The target was a DUF2513 domain-containing protein from Chloroflexota.

Target sequence: MKRYMALILEILRFTERQCGDEHMIQPPEIDGYTPRQVHYHVGLCGEAGYLHVQASSKRGEFFIQSLTWQGHEELDKHRNGARS

Starting antibody Fv, each chain numbered sequentially: VH: QVQLQQSGAELMKPGASVKISCKATGYTSTRYDIEWVKQRPGHGLEWIGEIFLSQSKPNYNEKFKGKATFTADTSSNTAYMQLSSLTSEDSAVYYCAREVLRASGSYFYWGQGTSVTVSS VL: DIKMTQSPSSMYASLGERVTITCKASQDIYNELSWFQQKPGKSPKTLIYRGSNLGDGVPSRFSGSGSGQDYSLTISSLEYEDMGIYYCLQSRTRTLTFGSGTKLEIK

Predicted starting complex, target first:
Amino acid sequence: MKRYMALILEILRFTERQCGDEHMIQPPEIDGYTPRQVHYHVGLCGEAGYLHVQASSKRGEFFIQSLTWQGHEELDKHRNGARS
Amino acid sequence: QVQLQQSGAELMKPGASVKISCKATGYTSTRYDIEWVKQRPGHGLEWIGEIFLSQSKPNYNEKFKGKATFTADTSSNTAYMQLSSLTSEDSAVYYCAREVLRASGSYFYWGQGTSVTVSS
Amino acid sequence: DIKMTQSPSSMYASLGERVTITCKASQDIYNELSWFQQKPGKSPKTLIYRGSNLGDGVPSRFSGSGSGQDYSLTISSLEYEDMGIYYCLQSRTRTLTFGSGTKLEIK
């Protein structure tokens, strides 16, 4: 499974806006990517320390809890200019 | 591809409630937001709130808390907005819009609108 | 909540003229801004998303620019079909906020 940095960044942006005061959220649909690709990249975000992610009781499911400090830093690094 | 079908026009009396539907067709995923937007004649667009369909998780504009209630039926890929205690101020066209997340940013596809007219 | 100040509220322009519409946010929105066109009796249509990306099927005469708090929509050469009302929308925060709209008319 190939890693797409653009997909990582979109997952982080979604999390920043959606994960307010509470509730773990299911990974969203992201246009141009399969659900399996999104799932894989949510996992990568957890491994990289960008997200707090909770595995569900079902194999292969994640719930997105929040951005970590590192997740915020990574998002901010790519936010203030032309996208790379 | 992405298509949103809203329910038909409603003529309502003051004090009643109305429920507007927004059905997404052309795909099976429910892991997205539906935005609800109000447009009064001669006025601009006003965001009412959103619902994340698969979890039926609403996020309301504070101005519309108590007025609007969002629900969803994930089996039919349909979002609903109920407006309560209708007044003439609620006469408007109501749009639903699907927020599609792209790596290049959020993209919005709009429903055709539902006219609600409140008269005595 | 973020306030969006859109200007002008209405304008007249000639065919072929360059048209610029602006939105100012009350705080940084990090290019999380969309532009929509609404023709009479129709639903809004996405023109620009994430500040500068053209929407699907949108003519290249439309462009978006800006950063921080200040954003612009430009029509490089006005065509008759461009009449309508234009709105910006910020999606940086949990509460989405529209600009008040700009009515564009051909004189």

All structures and binding outcomes described here came from computation, and none was measured.

The first mutant was heavy-chain Arg31Val+Arg98His. In CDR-H1, Arg31 lay against target Gln26, Pro27 and Pro28 and hydrogen-bonded to that loop's backbone, while Arg98 in CDR-H3 formed a salt bridge with target Glu29. The mutant came out far behind in the prediction, so the starting design remained the baseline. No reliable binding mode emerged. Removing two positive charges near an acidic residue was a plausible cause.

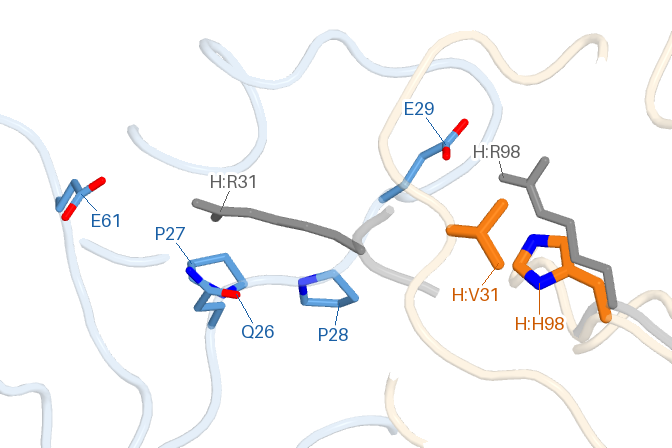
Heavy-chain Arg31Val+Arg98His overlaid on the baseline pose near target Gln26 to Glu29 and Glu61, with old side chains gray, new ones orange and target residues blue. Dashes in these pictures mark polar contacts in a single prediction; the text goes by what most predictions agree on, which may be fewer bonds.

Heavy-chain Arg31Lys+Arg98Lys put lysines at the same two contacts with the target's Gln26 to Glu29 stretch. The pair was computed to be unfavorable and was dropped. It could not be placed on the target with confidence. Since both charges were retained, arginine's shape or hydrogen bonding probably mattered at one position at least.

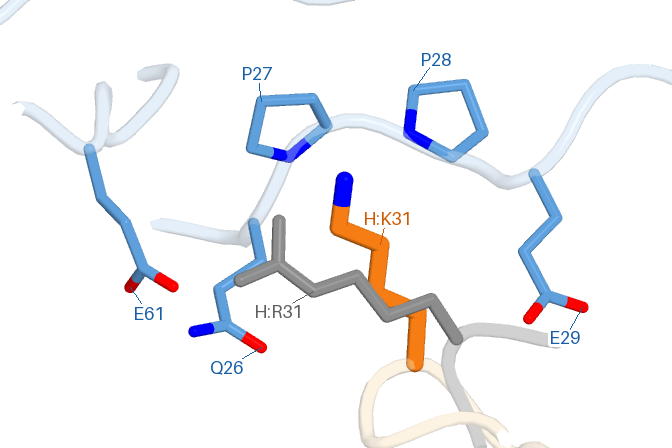
Heavy-chain Arg31Lys beside target Gln26 to Glu29 and Glu61.

Light-chain Leu96Phe changed a CDR-L3 leucine that only grazed target Arg17. This edit was expected to enhance affinity and joined the baseline. The new ring packed against Arg17, and light-chain Arg94 gained a hydrogen bond to that residue's backbone, although heavy-chain Glu50 lost its salt bridge to it. An aromatic face suits arginine's flat, charged group, which may have outweighed the loss.

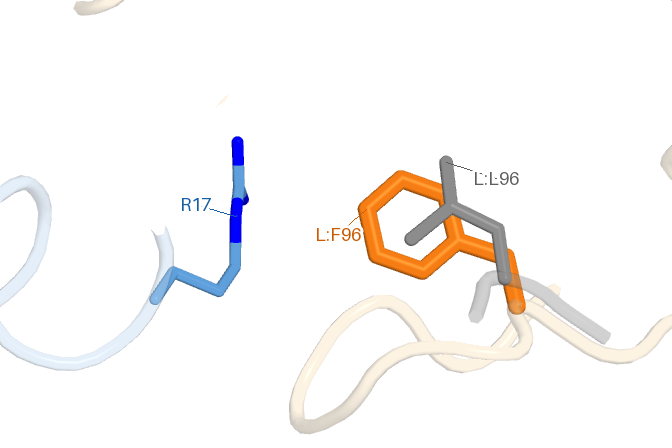
Light-chain Leu96Phe next to target Arg17.

Next came heavy-chain Asp33Phe+Lys57Leu. Asp33 in CDR-H1 had hydrogen-bonded to target Gln18, and Lys57 in CDR-H2 had bonded to the Gln18 backbone while resting on target His23 and Ile25. The mutant came out ahead in the prediction, and both edits were carried forward. Phe33 packed against target Phe14 and Gln18, while Leu57 kept the His23 contact. Heavy-chain Phe52 lost its packing with target Phe14, and heavy-chain Leu101 with target Glu10. Replacing charges with nonpolar side chains probably suited this partly hydrophobic patch, though neither edit was tested alone.

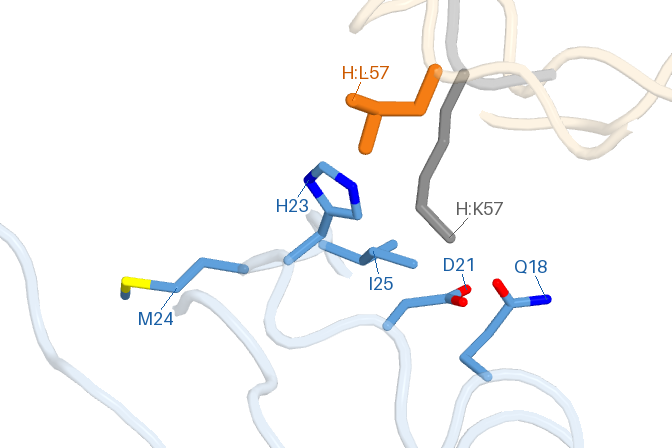
Heavy-chain Lys57Leu among target Gln18, His23 and Ile25.

Heavy-chain Phe33Leu+Arg98Val replaced both the ring against target Phe14 and Gln18 and the partner of target Glu29. It was expected to reduce affinity sharply and was discarded. The modelled placement was too uncertain to give contacts, but valine cannot form a salt bridge and leucine offers less packing surface, so either edit could have contributed.

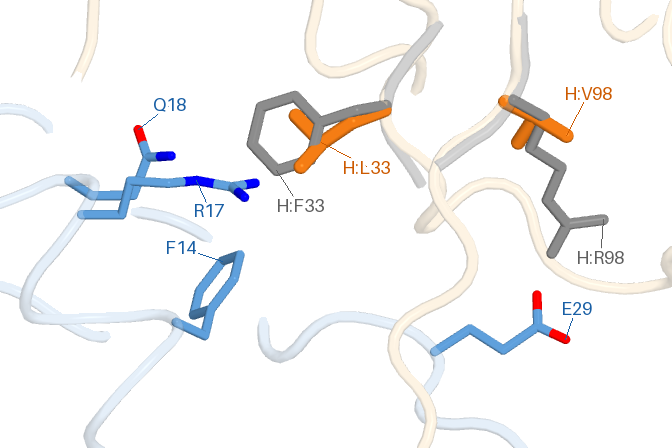
Heavy-chain Phe33Leu+Arg98Val superimposed on the baseline pose, with target Phe14, Arg17, Gln18 and Glu29.

Light-chain Phe96Thr exchanged the ring on target Arg17 for a small polar side chain. The edit was computed to be strongly unfavorable, and Phe96 stayed. No dependable pose was found. The likely cost was the loss of nonpolar surface beside Arg17, at a position that also commonly helps the two antibody chains pack together.

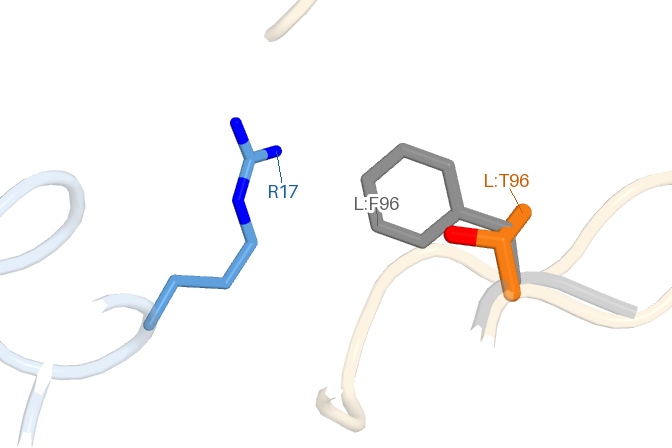
Light-chain Phe96Thr laid over the baseline pose at target Arg17.

In light-chain Ser91Asn+Arg94Lys, both edits fell in CDR-L3, where Ser91 brushed target Arg17 and Arg94 by now formed a salt bridge with target Asp21. The prediction put the mutant about level with the baseline, which was retained. Asn91 made a backbone hydrogen bond to Arg17, apparently adding little, and Lys94 preserved the salt bridge.

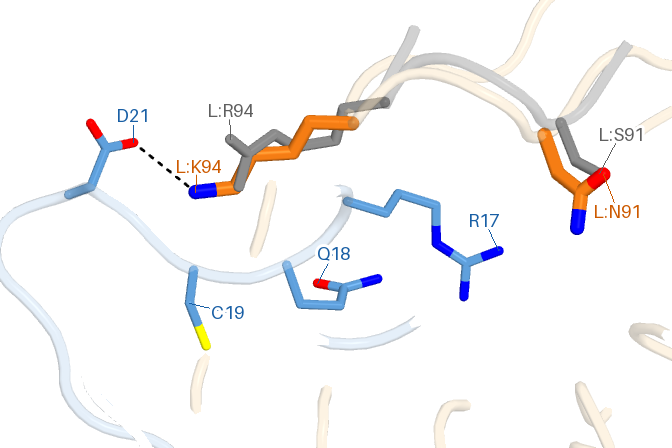
Light-chain Ser91Asn+Arg94Lys near target Arg17, Gln18, Cys19 and Asp21.

Light-chain Arg92Tyr+Phe96Val removed an arginine that paired with target Glu16 but sat near the like-charged target Arg79, along with the ring on target Arg17. Affinity was expected to stay about the same, and neither edit was kept. Both new residues made only glancing contact. However, heavy-chain Glu50 regained its salt bridge to Arg17, and light-chain Arg50 paired with target Glu10 and packed against target Arg13. These gains, or relief of the repulsion, may have offset the losses. Valine, unlike threonine, also kept position 96 nonpolar.

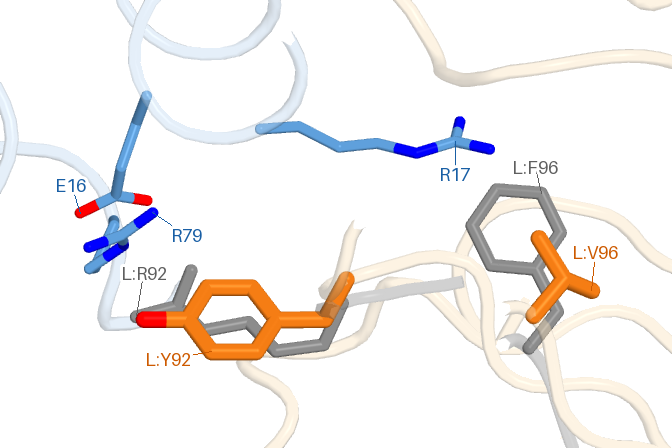
Light-chain Arg92Tyr+Phe96Val with target Glu16, Arg17 and Arg79.

Light-chain Asn31Ile+Ser91Glu altered a CDR-L1 asparagine with no lasting target contact and the serine at the edge of target Arg17. The pair was computed to be roughly neutral and was not adopted. Ile31 reached target Asn80, but Glu91 formed no salt bridge with Arg17, suggesting that a nearby opposite charge was not enough without the geometry to pair.

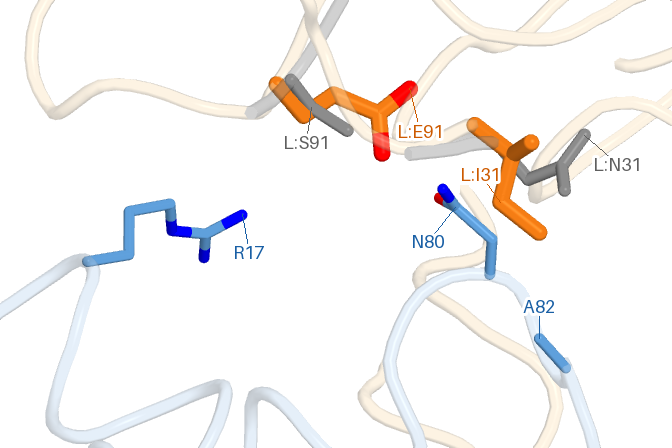
Light-chain Asn31Ile+Ser91Glu with target Arg17, Asn80 and Ala82.

Heavy-chain Arg31Gly+Gln55Asp changed two residues holding the same target loop. Arg31 contacted target Gln26 to Glu29 and, in this baseline, also paired with target Glu61. Gln55 in CDR-H2 packed against target Ile25 and Gln26 and hydrogen-bonded to the target backbone at Met24 and Gln26. The mutant fell far behind in the prediction and was set aside. Its pose was unresolved. Glycine has no side chain, and aspartate is shorter than glutamine and lacks its hydrogen-bond donor, so both edits may have loosened the hold on the loop.

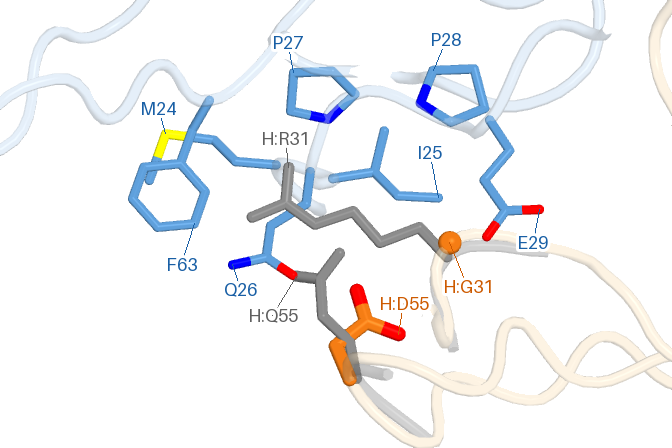
Heavy-chain Arg31Gly+Gln55Asp overlaid on the baseline pose along target Met24 to Glu29 and Phe63.

Heavy-chain Asn59Tyr+Ala103Tyr introduced two tyrosines. Asn59 in CDR-H2 had no stable target contact, whereas Ala103 in CDR-H3 touched target Ala6 and hydrogen-bonded through its backbone to target Arg13. Little change in affinity was expected, and the baseline stood. Tyr59 found no partner and Tyr103 only skimmed target Glu10. New hydrogen bonds from the heavy-chain Ser104 backbone to target Glu10, and from light-chain Arg94 to target Gln18, may have made up for the alanine's contacts.

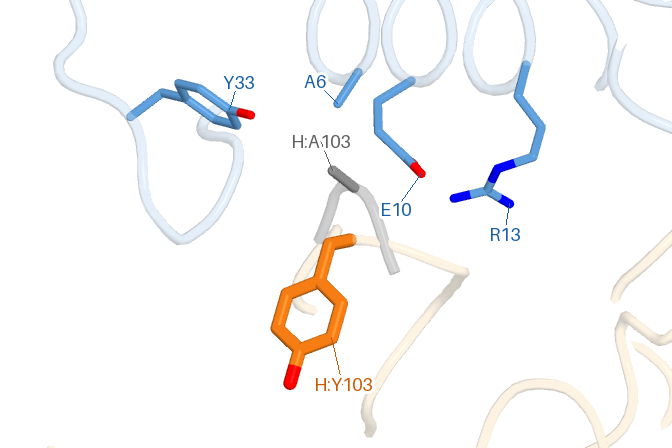
Heavy-chain Ala103Tyr near target Ala6, Glu10, Arg13 and Tyr33.

Heavy-chain Phe33Leu+Arg98Tyr again changed the ring on target Phe14 and Gln18 together with the arginine on target Glu29. It was computed to be highly unfavorable and went no further. The antibody shifted on the target: Leu33 held only Phe14, Tyr98 made no lasting contact, and heavy-chain Phe52 came off target Ile25. The missing salt bridge and thinner packing were both plausible causes.

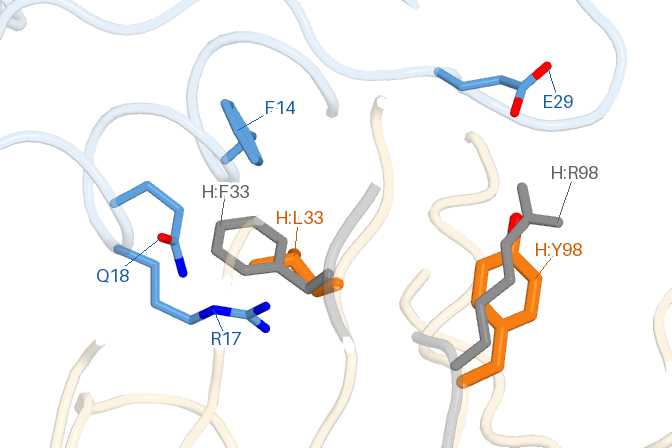
Heavy-chain Phe33Leu+Arg98Tyr with target Phe14, Arg17, Gln18 and Glu29.

Within CDR-H3, heavy-chain Arg98His+Ser106Trp replaced the partner of target Glu29 and a serine that scarcely reached target Arg17. A large reduction in affinity was expected, so the baseline was unchanged. Trp106 packed against target Phe14 and Arg17, and salt bridges formed from heavy-chain Glu50 to target Arg17 and from light-chain Arg50 to target Glu10. But His98 did not engage Glu29, and heavy-chain Leu101 and Ala103 lost contacts with target Pro28 and Arg13, respectively. The gains apparently could not repay the disturbed CDR-H3 anchoring, whichever edit caused it.

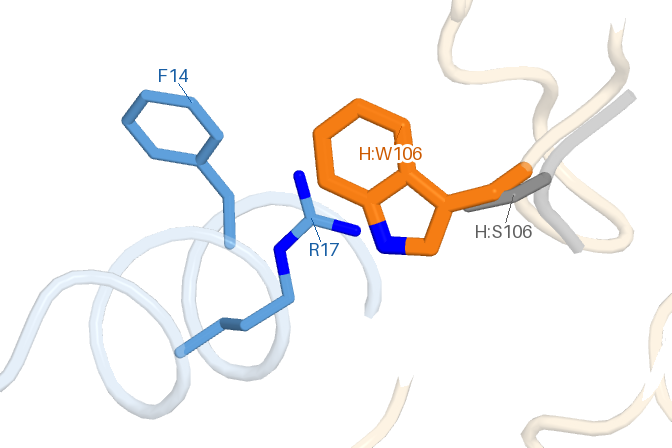
Heavy-chain Ser106Trp beside target Phe14 and Arg17.

Heavy-chain Ser104Asp + light-chain Arg94Lys changed a CDR-H3 serine without a steady target partner and the arginine paired with target Asp21. This mutant came out ahead in the prediction and became the baseline. Asp104 made no persistent contact, and Lys94 gave up the salt bridge, only lightly touching target Arg17 and Gln18. The contacts did not explain the gain.

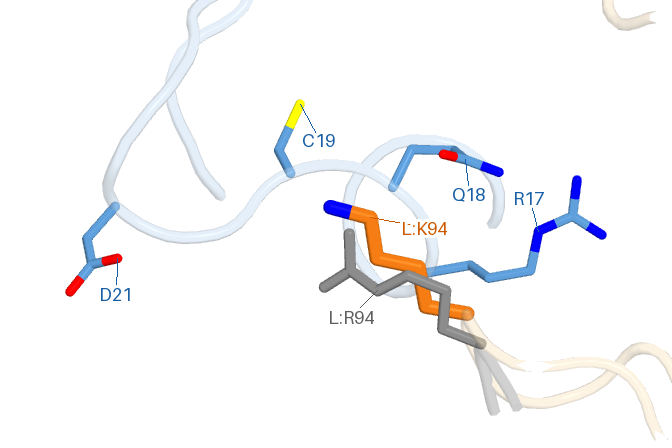
Light-chain Arg94Lys near target Arg17, Gln18, Cys19 and Asp21.

Heavy-chain Arg98Lys changed only the residue paired with target Glu29. It was computed to be about neutral, and arginine was retained. Lysine kept the salt bridge, suggesting that either positive side chain served here. In hindsight, this pointed to Arg31Lys as the likelier liability in the double-lysine mutant, although the baseline had since changed.

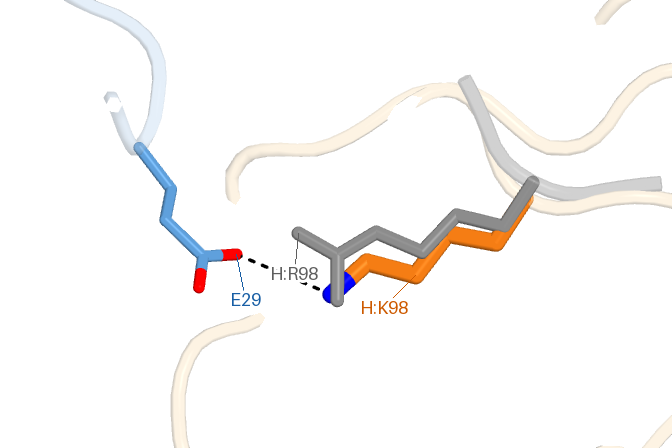
Heavy-chain Arg98Lys facing target Glu29.

Heavy-chain Tyr27His + light-chain Lys94Glu altered a CDR-H1 tyrosine with no consistent target contact and the lysine bordering target Arg17 and Gln18. The prediction placed it far behind the baseline, and it was dropped. Neither new residue held on to the target. Glu94 might have been repelled by target Asp21, or His27 might have unsettled CDR-H1, but the contacts established neither.

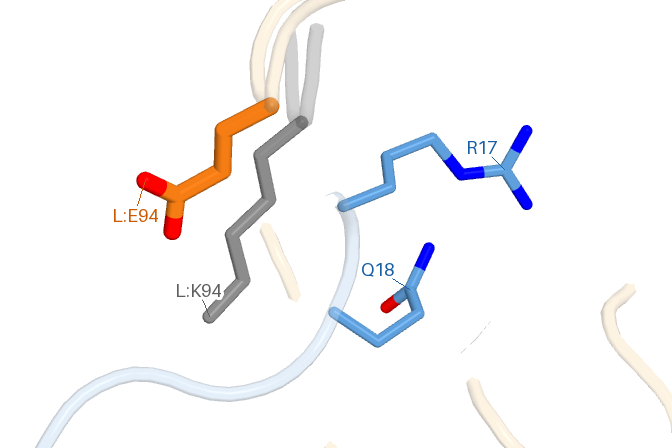
Light-chain Lys94Glu with target Arg17 and Gln18.

The best design overall carried heavy-chain Asp33Phe+Lys57Leu+Ser104Asp and light-chain Arg94Lys+Leu96Phe. It came out far ahead of the start in the prediction, with a confidently modelled interface.

Final sequence: VH: QVQLQQSGAELMKPGASVKISCKATGYTSTRYFIEWVKQRPGHGLEWIGEIFLSQSLPNYNEKFKGKATFTADTSSNTAYMQLSSLTSEDSAVYYCAREVLRADGSYFYWGQGTSVTVSS VL: DIKMTQSPSSMYASLGERVTITCKASQDIYNELSWFQQKPGKSPKTLIYRGSNLGDGVPSRFSGSGSGQDYSLTISSLEYEDMGIYYCLQSRTKTFTFGSGTKLEIK

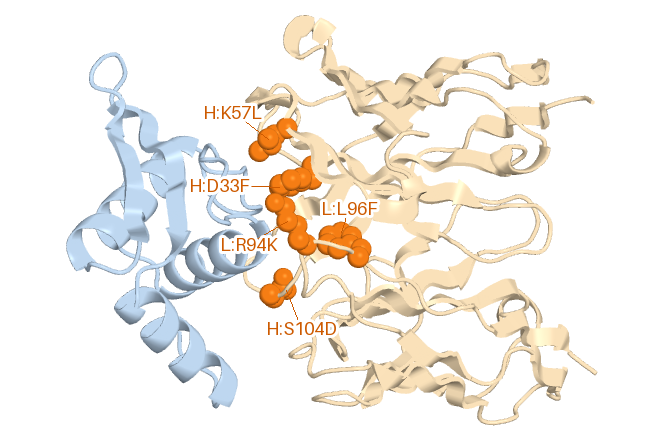
The whole final complex, with the target pale blue, the antibody pale orange and side chains that differ from the start as orange spheres.

Taken together, the predictions favored a binder that gripped the target's His23 to Asp31 loop. The clearest preference was for arginine or lysine at heavy-chain 98, opposite target Glu29. Heavy-chain Arg31 and Gln55 supplied long hydrogen-bond donors to the loop's backbone, heavy-chain Leu101 added nonpolar packing, and heavy-chain Arg102 paired with target Asp31. On the target helix bearing Phe14, Arg17 and Gln18, the predictions favored phenylalanine at light-chain 96 and, jointly with heavy-chain Leu57, at heavy-chain 33, while heavy-chain Glu99 paired with target Arg17. They argued against threonine at light-chain 96 and, on the evidence of paired edits only, against losing the charge at heavy-chain 98, shrinking heavy-chain Arg31, Phe33 or Gln55, or placing an acid at light-chain 94.